The target is a peptidyl-prolyl cis-trans isomerase from an unclassified Roseivirga.

Target sequence: MKKLIFLAVIALVCSCNNSDEEPYDPVAQLQIDLGLIDAHLSDNGQTVQIHPSGIRYSVNNTGNGDFPINGDSVTTQYDIYTLSGRLIDTTNEDLARANGIYSASRSYGPFKYLLGTGTVIEGYEIGTSLLNVGAEGTFYVPSTLAYRNTPAFGLERNEILRIRIDVLEIF

Starting nanobody, numbered sequentially along the chain: QVQLVESGGGLVQAGGSLRLSCAASGIINQIMYMAWYRQDPGKQRALVARIDSDGGIKYDDSVKGRFTISRDNAKNTVHLQMNSLKPEDTAVYYCNARLWLRPTEYWGQGTQVTVSS

The two are predicted to dock like this:
């Protein structure tokens, strides 16, 4: 009995020798994230397409219009979840209320942005570019294409996002 | 565009109080957090206080018990109540925000706070 306790104490001391956290390695983190996404998809019996960036996605509803390109102003709607399914943000007021994240200070409704200018996270730009006007898709976005290891309240470091996107209009 | 506009800075005697305000305007995604930073001459901006959308708050140790950050969710406005001011609190104070979906933070132009003896 006492021998096992002694061994555990040694292990804890070794683990506490910290010259700070490991340096951030986005290449390694991407592989970790993709493994977690693929395990999630497998556990839920989901099949998806794979983009060269590593994003796993499905087009839930195809549209009839053009695909957006860099330089287009694109009007979208979105829901953003953690991989585990906690809703973080949405353009849909009713969904925000139903999930306890409604904010009176937030304007709800379609979100317009200029594609290819870095005004949104990279995973969102890639997801938008994979949908034609009228299409909807679901995108599993590795943390390296989202908020990386940046500490933020309400998210873990290296948070994987599941993002639903509609493309409504291109200008 | 998202814009942050600070107000409430100025000159005050040591021991006095100021209330800084920052209003966000423009196209707004869900706010992840809003914060106040300060900048001393020749130094990088340093966090003073931060408040997230969940109401979580972080203060720099030098201001705990003297400064209070609060947020008016209806107006996308953050306030910094600065009590028991010291000459060491003299700096340019910057409003800062991060919104969901955005890869970078937004900054105001800053407001001068000067605390005289």
């Amino acid at each position: 009995m006492k021998k096992l306790i002694f061994l555990a104490v040694i292990a804890l001391v070794c683990s506490c020798n910290n010259s700070d956290e490991e340096p951030y390695d986005p290449v390694a983190q991407l592989q970790i994230d993709l493994g977690l996404i693929d395990a999630h998809l497998s556990d839920n019996g989901q099949t998806v397409q794979i983009h060269p960036s590593g994003i796993r996605y499905s087009v839930n509803n195809t549209g009839n219009g053009d695909f957006p390109i860099n330089g287009d102003s694109v009007t979208t709607q979105y829901d953003i979840y953690t991989l585990s399914g906690r809703l973080i943000d949405t353009t849909n007021e009713d969904l925000a209320r139903a999930n306890g994240i409604y904010s009176a200070s937030r304007s709800y409704g379609p979100f317009k942005y200029l594609l290819g200018t870095g005004t949104v996270i990279e995973g969102y730009e890639i997801g938008t570019s994979l949908l034609n006007v009228g299409a909807e898709g679901t995108f599993y976005v590795p943390s390296t294409l989202a908020y990386r290891n940046t500490p933020a309240f309400g998210l873990e470091r290296n948070e994987i996002l599941r993002i639903r996107i509609d493309v409504l209009e291109i200008f | 565009q998202v814009q942050l506009v600070e107000s409430g800075g100025g000159l005050v005697q040591a021991g006095g109080s100021l209330r800084l305000s920052c209003a966000a305007s423009g196209i707004i995604n869900q706010i992840m957090y809003m914060a106040w930073y300060r900048q001393d001459p020749g130094k990088q901006r340093a966090l003073v206080a931060r408040i997230d959308s969940d109401g979580g708050i972080k203060y720099d140790d030098s201001v705990k018990g003297r400064f209070t950050i609060s947020r008016d969710n209806a107006k996308n406005t953050v306030h910094l109540q600065m009590n028991s001011l010291k000459p060491e609190d003299t700096a340019v104070y910057y409003c800062n925000a991060r919104l969901w979906l955005r890869p970078t933070e937004y900054w105001g132009q800053g407001t001068q706070v000067t605390v005289s003896s």

All structures and binding outcomes here are computational predictions, not assay results.

## Mutant 1: I28V+P103Y

In the starting nanobody, our first parent, Ile28 in CDR1 grazes the target's Arg106 and Ser107, while Pro103 in CDR3 rests against target Thr119 and Val120. The predicted effect of I28V+P103Y is weaker binding, so the parent stays. The mutant has no reliable pose, which leaves the cause unclear.

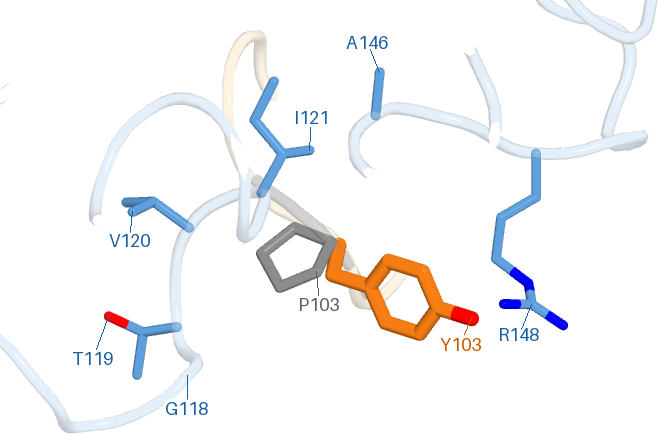
P103Y beside target Thr119 and Val120, with the old side chain gray, the new one orange and target residues blue. In every panel, a dashed line is a polar contact in that particular model; the discussion ignores those that don't recur across predictions.

## Mutant 2: D52Q+L99E+L101E

Asp52 in CDR2 touches target Phe153. In CDR3, Leu99 brushes target Tyr147, and Leu101 nestles among target Tyr78, Phe111, Val120, Ile121 and Tyr124. This mutant's predicted grip is far looser than before. No convincing pose emerges. Burying a charge in Leu101's hydrophobic pocket is a plausible cause, though the other mutations may contribute.

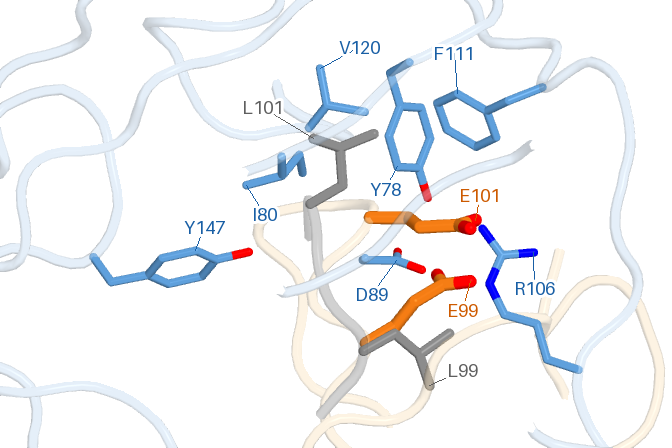
L101E and L99E laid onto the parent's pose, near target Tyr78, Phe111 and Tyr147.

## Mutant 3: N29D+D52M+L99F

Asn29 in CDR1 hydrogen-bonds to target Tyr78 and leans on Phe111, while the binder's Asp52 and Leu99 lie by target Phe153 and Tyr147. With these mutations installed, the nanobody is expected to be an inferior binder. Its placement is uncertain, so contacts cannot tell us why.

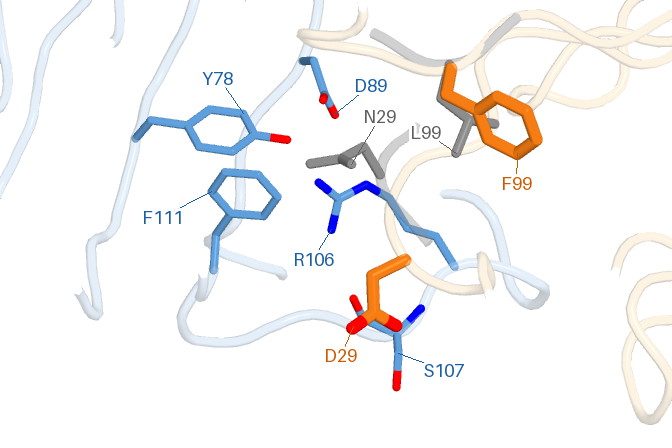
N29D and L99F with target Tyr78, Asp89 and Phe111.

## Mutant 4: Q30R+G56S

Gln30 in CDR1 hydrogen-bonds to target Arg106 and, through its backbone, to Asp89. Gly56 in CDR2 has no lasting contact. The mutant is predicted to outbind the parent and takes its place.

Arg30 gives up target Arg106 but keeps Asp89, bonds to the Ile88 backbone and reaches Ile101. A long, positive side chain plausibly suits the acidic Asp89. The binder's Ser56 still finds no steady partner, though its effect is not isolated.

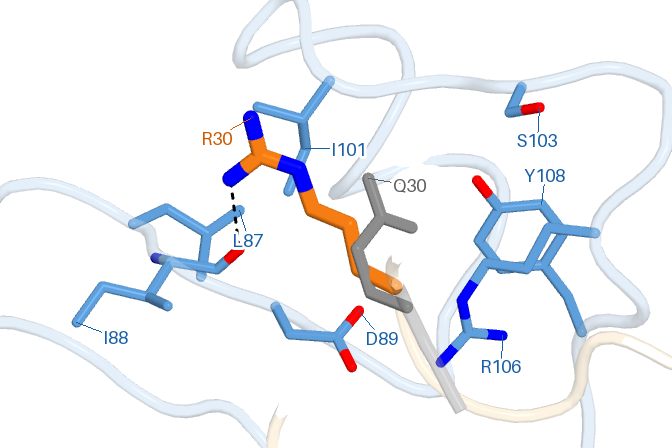
Q30R among target Ile88, Asp89, Ile101 and Arg106.

## Mutant 5: R102S

Arg102 in CDR3 lies against target Phe111. Computed binding after R102S is far worse than the parent's. Serine only skims target Thr119, Ile121 and Tyr147, and the nanobody shifts, making new contacts but breaking Asn29's bond to target Tyr78. The long arginine may brace the whole arrangement.

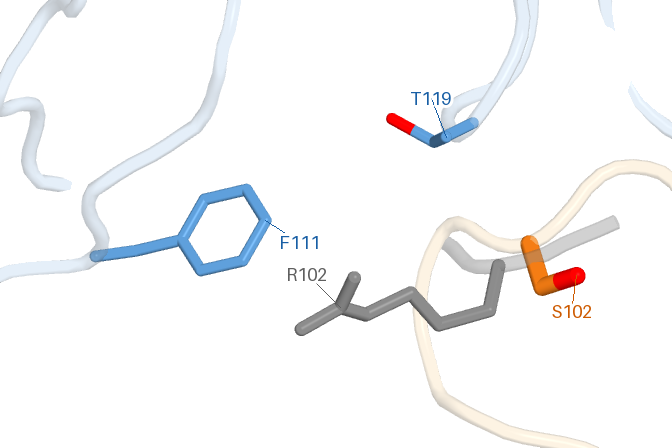
R102S with target Phe111 and Thr119.

## Mutant 6: I28K

In the current parent, Ile28 touches target Phe111 and bonds through its backbone to target Arg106. Given I28K, we would expect improved binding, so this becomes the parent. Lys28 keeps the backbone bond and loses the Phe111 contact, which does not explain the gain.

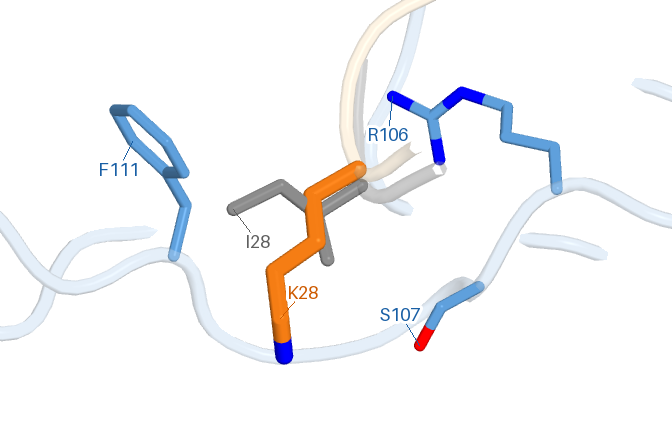
I28K near target Arg106, Ser107 and Phe111.

## Mutant 7: M32R

Met32 in CDR1 sits against target Tyr147. M32R is predicted to weaken binding, and the parent stays. Arginine touches the same tyrosine and adds no partner, so its charge may be a cost with nothing to offset it in this setting.

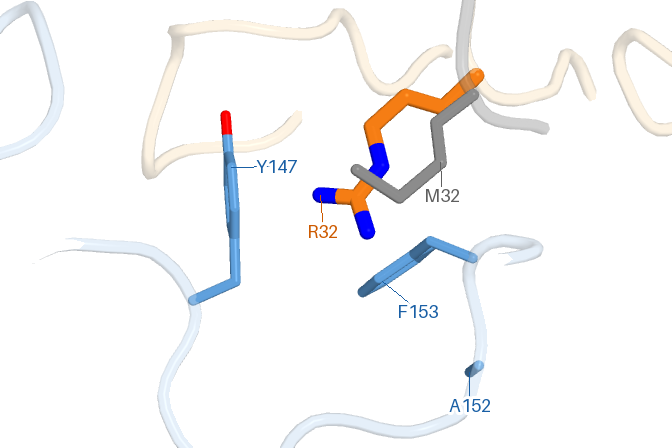
M32R near target Tyr147, Ala152 and Phe153.

## Mutant 8: M32R+R50G+P103R

Met32 contacts target Tyr147, Arg50 in CDR2 meets target Phe153, and Pro103 covers target Thr119 and Val120. The modelled grip is tighter than before, and all three mutations carry forward.

Arg103 adds a backbone-to-backbone bond with target Thr119 and contact with Ile121, while Arg32 now also reaches target Leu155. Gly50 hardly meets target Phe153, but the binder's Tyr33 and Leu47 close around that ring, perhaps because removing arginine makes room. Binder Asp54 gains a salt bridge to target Arg86. No single mutation can claim the credit, but a change that is unfavorable alone can belong to a favorable set.

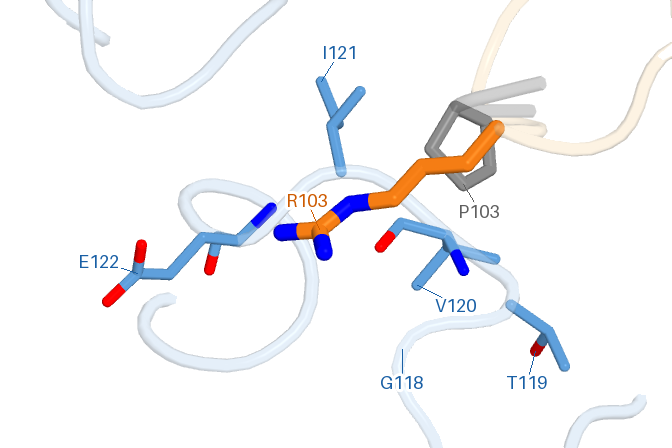
P103R alongside target Thr119, Val120 and Ile121.

## Mutant 9: N29R+K58Y+L99M

Asn29 bonds to target Tyr78, Lys58 in CDR2 touches target Phe153, and Leu99's backbone bonds to target Tyr147. With this trio installed, the nanobody is predicted to be a far inferior binder. It finds no dependable pose. Like mutant 3, it replaces Asn29 and fares poorly, hinting that this residue's bond matters, but both mutants also change Leu99.

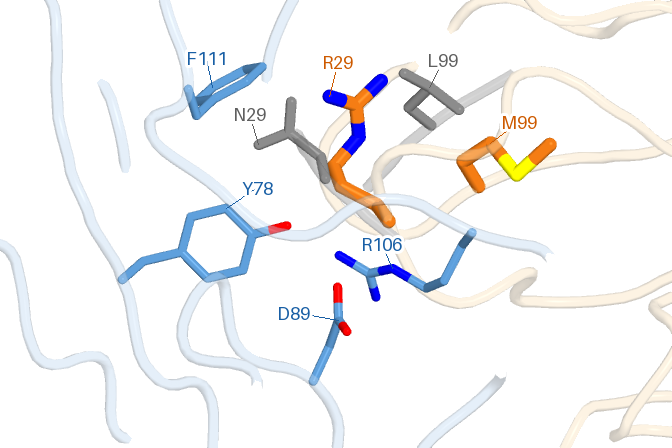
N29R and L99M with target Tyr78, Asp89 and Phe111.

## Mutant 10: I27Y+Y33W+W100F

In CDR1, Ile27 touches target Arg106 and pairs backbones with Ser107, while Tyr33 meets target Phe153. Trp100 in CDR3 contacts target Ile88 and Tyr147. The mutant is expected to underperform the parent by a wide margin.

Phe100 and Trp33 spread across more of the target, but Tyr27 disengages, the pose shifts, and binder residues 28 to 30 lose hydrogen bonds. Extra packing apparently cannot make up for dislodging CDR1.

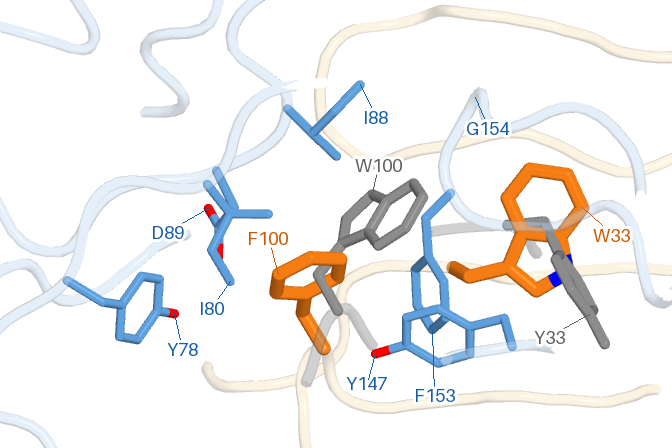
W100F and Y33W with target Ile88, Tyr147 and Phe153.

## Mutant 11: I27F+G50L+D52Y

Ile27 holds target Arg106 and Ser107, Gly50 just reaches target Phe153, and Asp52 now rests on target Gly154 and Leu155. Predicted binding is far worse than the parent's.

Phe27 touches target Ser105 and Arg106 but lacks the bonds to Ser107. Tyr52 meets target Phe153, Leu47 loses it, and Leu50 has no stable partner. The binder's Asp54 salt bridge also goes. The added bulk may unseat both loops.

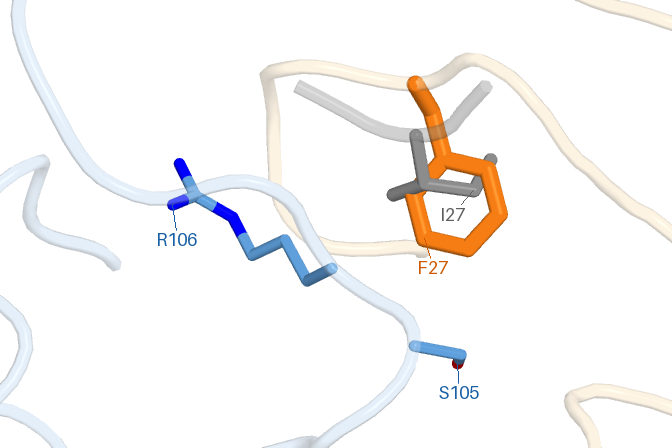
I27F beside target Ser105 and Arg106.

## Mutant 12: R32H+G50R+D52E

Arg32 touches target Tyr147 and Leu155, with the binder's Gly50 and Asp52 along the target loop from Phe153 to Leu155. Given these mutations, we would expect diminished binding. All three new side chains contact Phe153, and Glu52 bonds to the target's Gly154 backbone. Yet the binder loses Leu47's packing and Asp54's salt bridge, possibly through crowding around the ring.

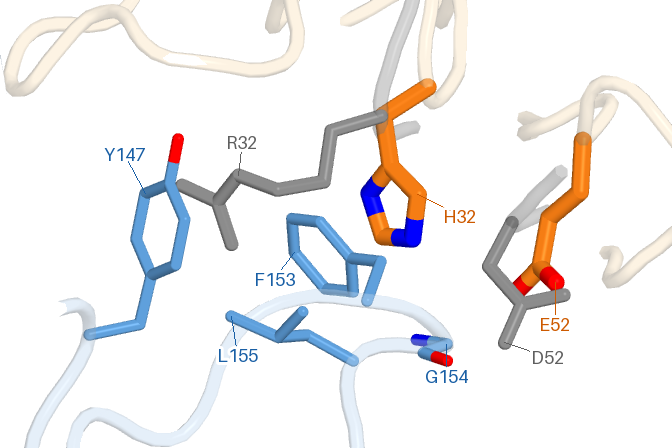
R32H and D52E with target Tyr147, Phe153, Gly154 and Leu155.

## Mutant 13: L101D

Leu101 fills the pocket formed by target Tyr78, Ile80, Phe111, Ile121 and Tyr124. The expected effect of L101D is much weaker binding. No trustworthy pose remains. This single mutation isolates the position's importance: aspartate probably sheds water at great cost while filling less of the oily pocket.

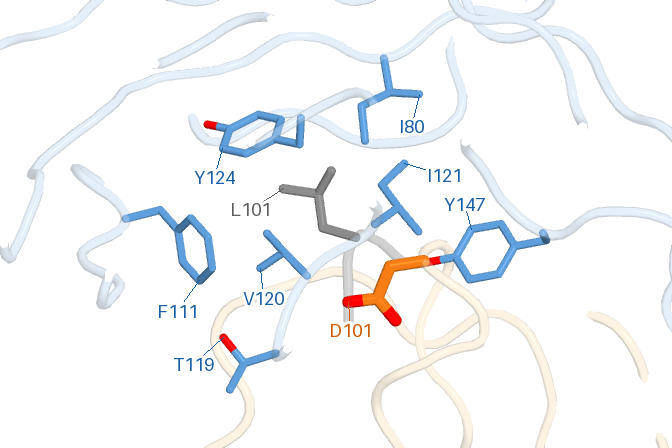
L101D laid onto the parent's pose, among target Ile80, Phe111, Ile121 and Tyr124.

## Mutant 14: Y33W+G50K+R103D

Tyr33 and, faintly, Gly50 touch target Phe153, while Arg103 runs along target Thr119 to Ile121. The computed grip is far looser than before.

Trp33 and Lys50 both contact target Phe153. Asp103 keeps its backbone bond but packs only against target Val120, and the binder loses the Asp54 salt bridge and Ala74's backbone bonds. Crowding at Phe153 or the shorter, acidic residue at binder position 103 could be responsible.

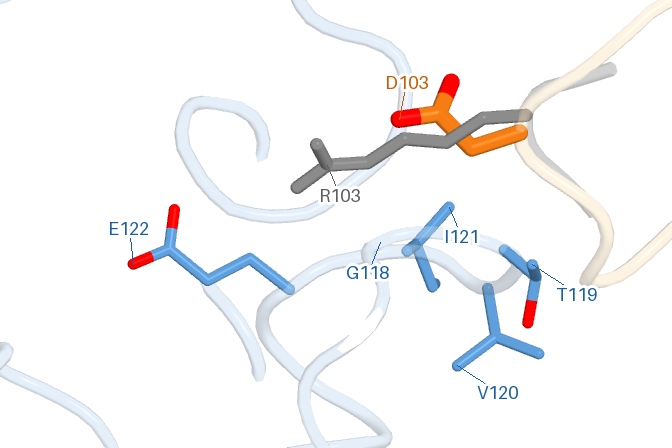
R103D near target Thr119, Val120, Ile121 and Glu122.

## Mutant 15: R30N

Arg30 engages target Ile88, Asp89 and Ile101. With R30N installed, the nanobody is predicted to be a much poorer binder. Asn30 holds none of these contacts, and the binder also loses Asp54's salt bridge and Arg102's contact with target Phe111. Asparagine probably lacks the reach and charge this site favors.

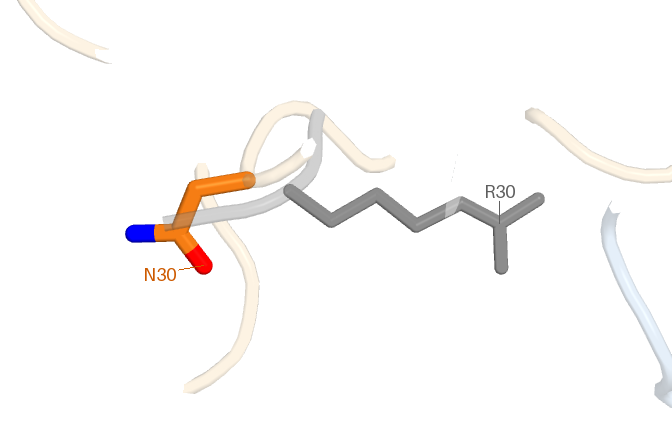
R30N, with the parent laid onto the mutant's pose and no target residues drawn.

## Mutant 16: Y33V+K58W+L101F

Tyr33 and Lys58 both touch target Phe153, and Leu101 occupies the hydrophobic pocket. The mutant is expected to fall far short of the parent. Its pose is unresolved. Phenylalanine may be too large for the pocket, but the two accompanying mutations could also explain the result.

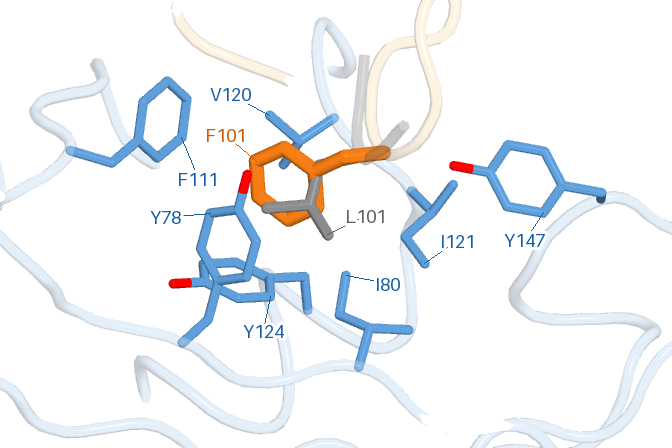
L101F among target Tyr78, Ile80, Phe111 and Tyr124.

## What the predictions favor

The best design is mutant 8, carrying I28K+Q30R+M32R+R50G+G56S+P103R. It has a confidently modelled interface and is predicted to bind far better than the starting nanobody.

Final sequence: QVQLVESGGGLVQAGGSLRLSCAASGIKNRIRYMAWYRQDPGKQRALVAGIDSDGSIKYDDSVKGRFTISRDNAKNTVHLQMNSLKPEDTAVYYCNARLWLRRTEYWGQGTQVTVSS

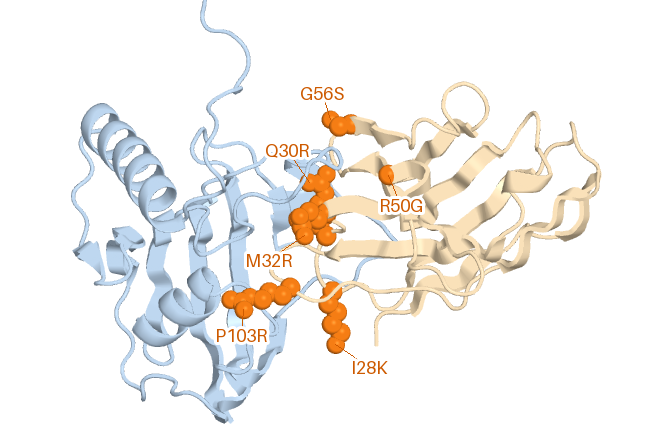
The whole final complex, with the target pale blue, the binder pale orange and side chains that differ from the start as orange spheres.

The clearest predicted preferences come from single mutations in the binder: leucine at 101 for the hydrophobic pocket, arginine at 102 against target Phe111, and arginine at 30 beside target Asp89. Lysine is also favored over isoleucine at 28, for unclear reasons.

Combined mutations give more tentative guidance. They favor keeping the binder's Ile27 and Asn29 with their hydrogen bonds, Trp100 against target Ile88 and Tyr147, and Arg103 along target Thr119 to Ile121. Glycine at binder position 50 appears to leave space for target Phe153 among the binder's Tyr33, Leu47 and Lys58.

The predictions argue against acidic residues at binder position 101, short side chains at 30 or 102, and extra bulk around target Phe153. They also favor preserving the wider interface, since several mutants gain local contacts yet fare worse as CDR1 hydrogen bonds or Asp54's salt bridge to target Arg86 disappear.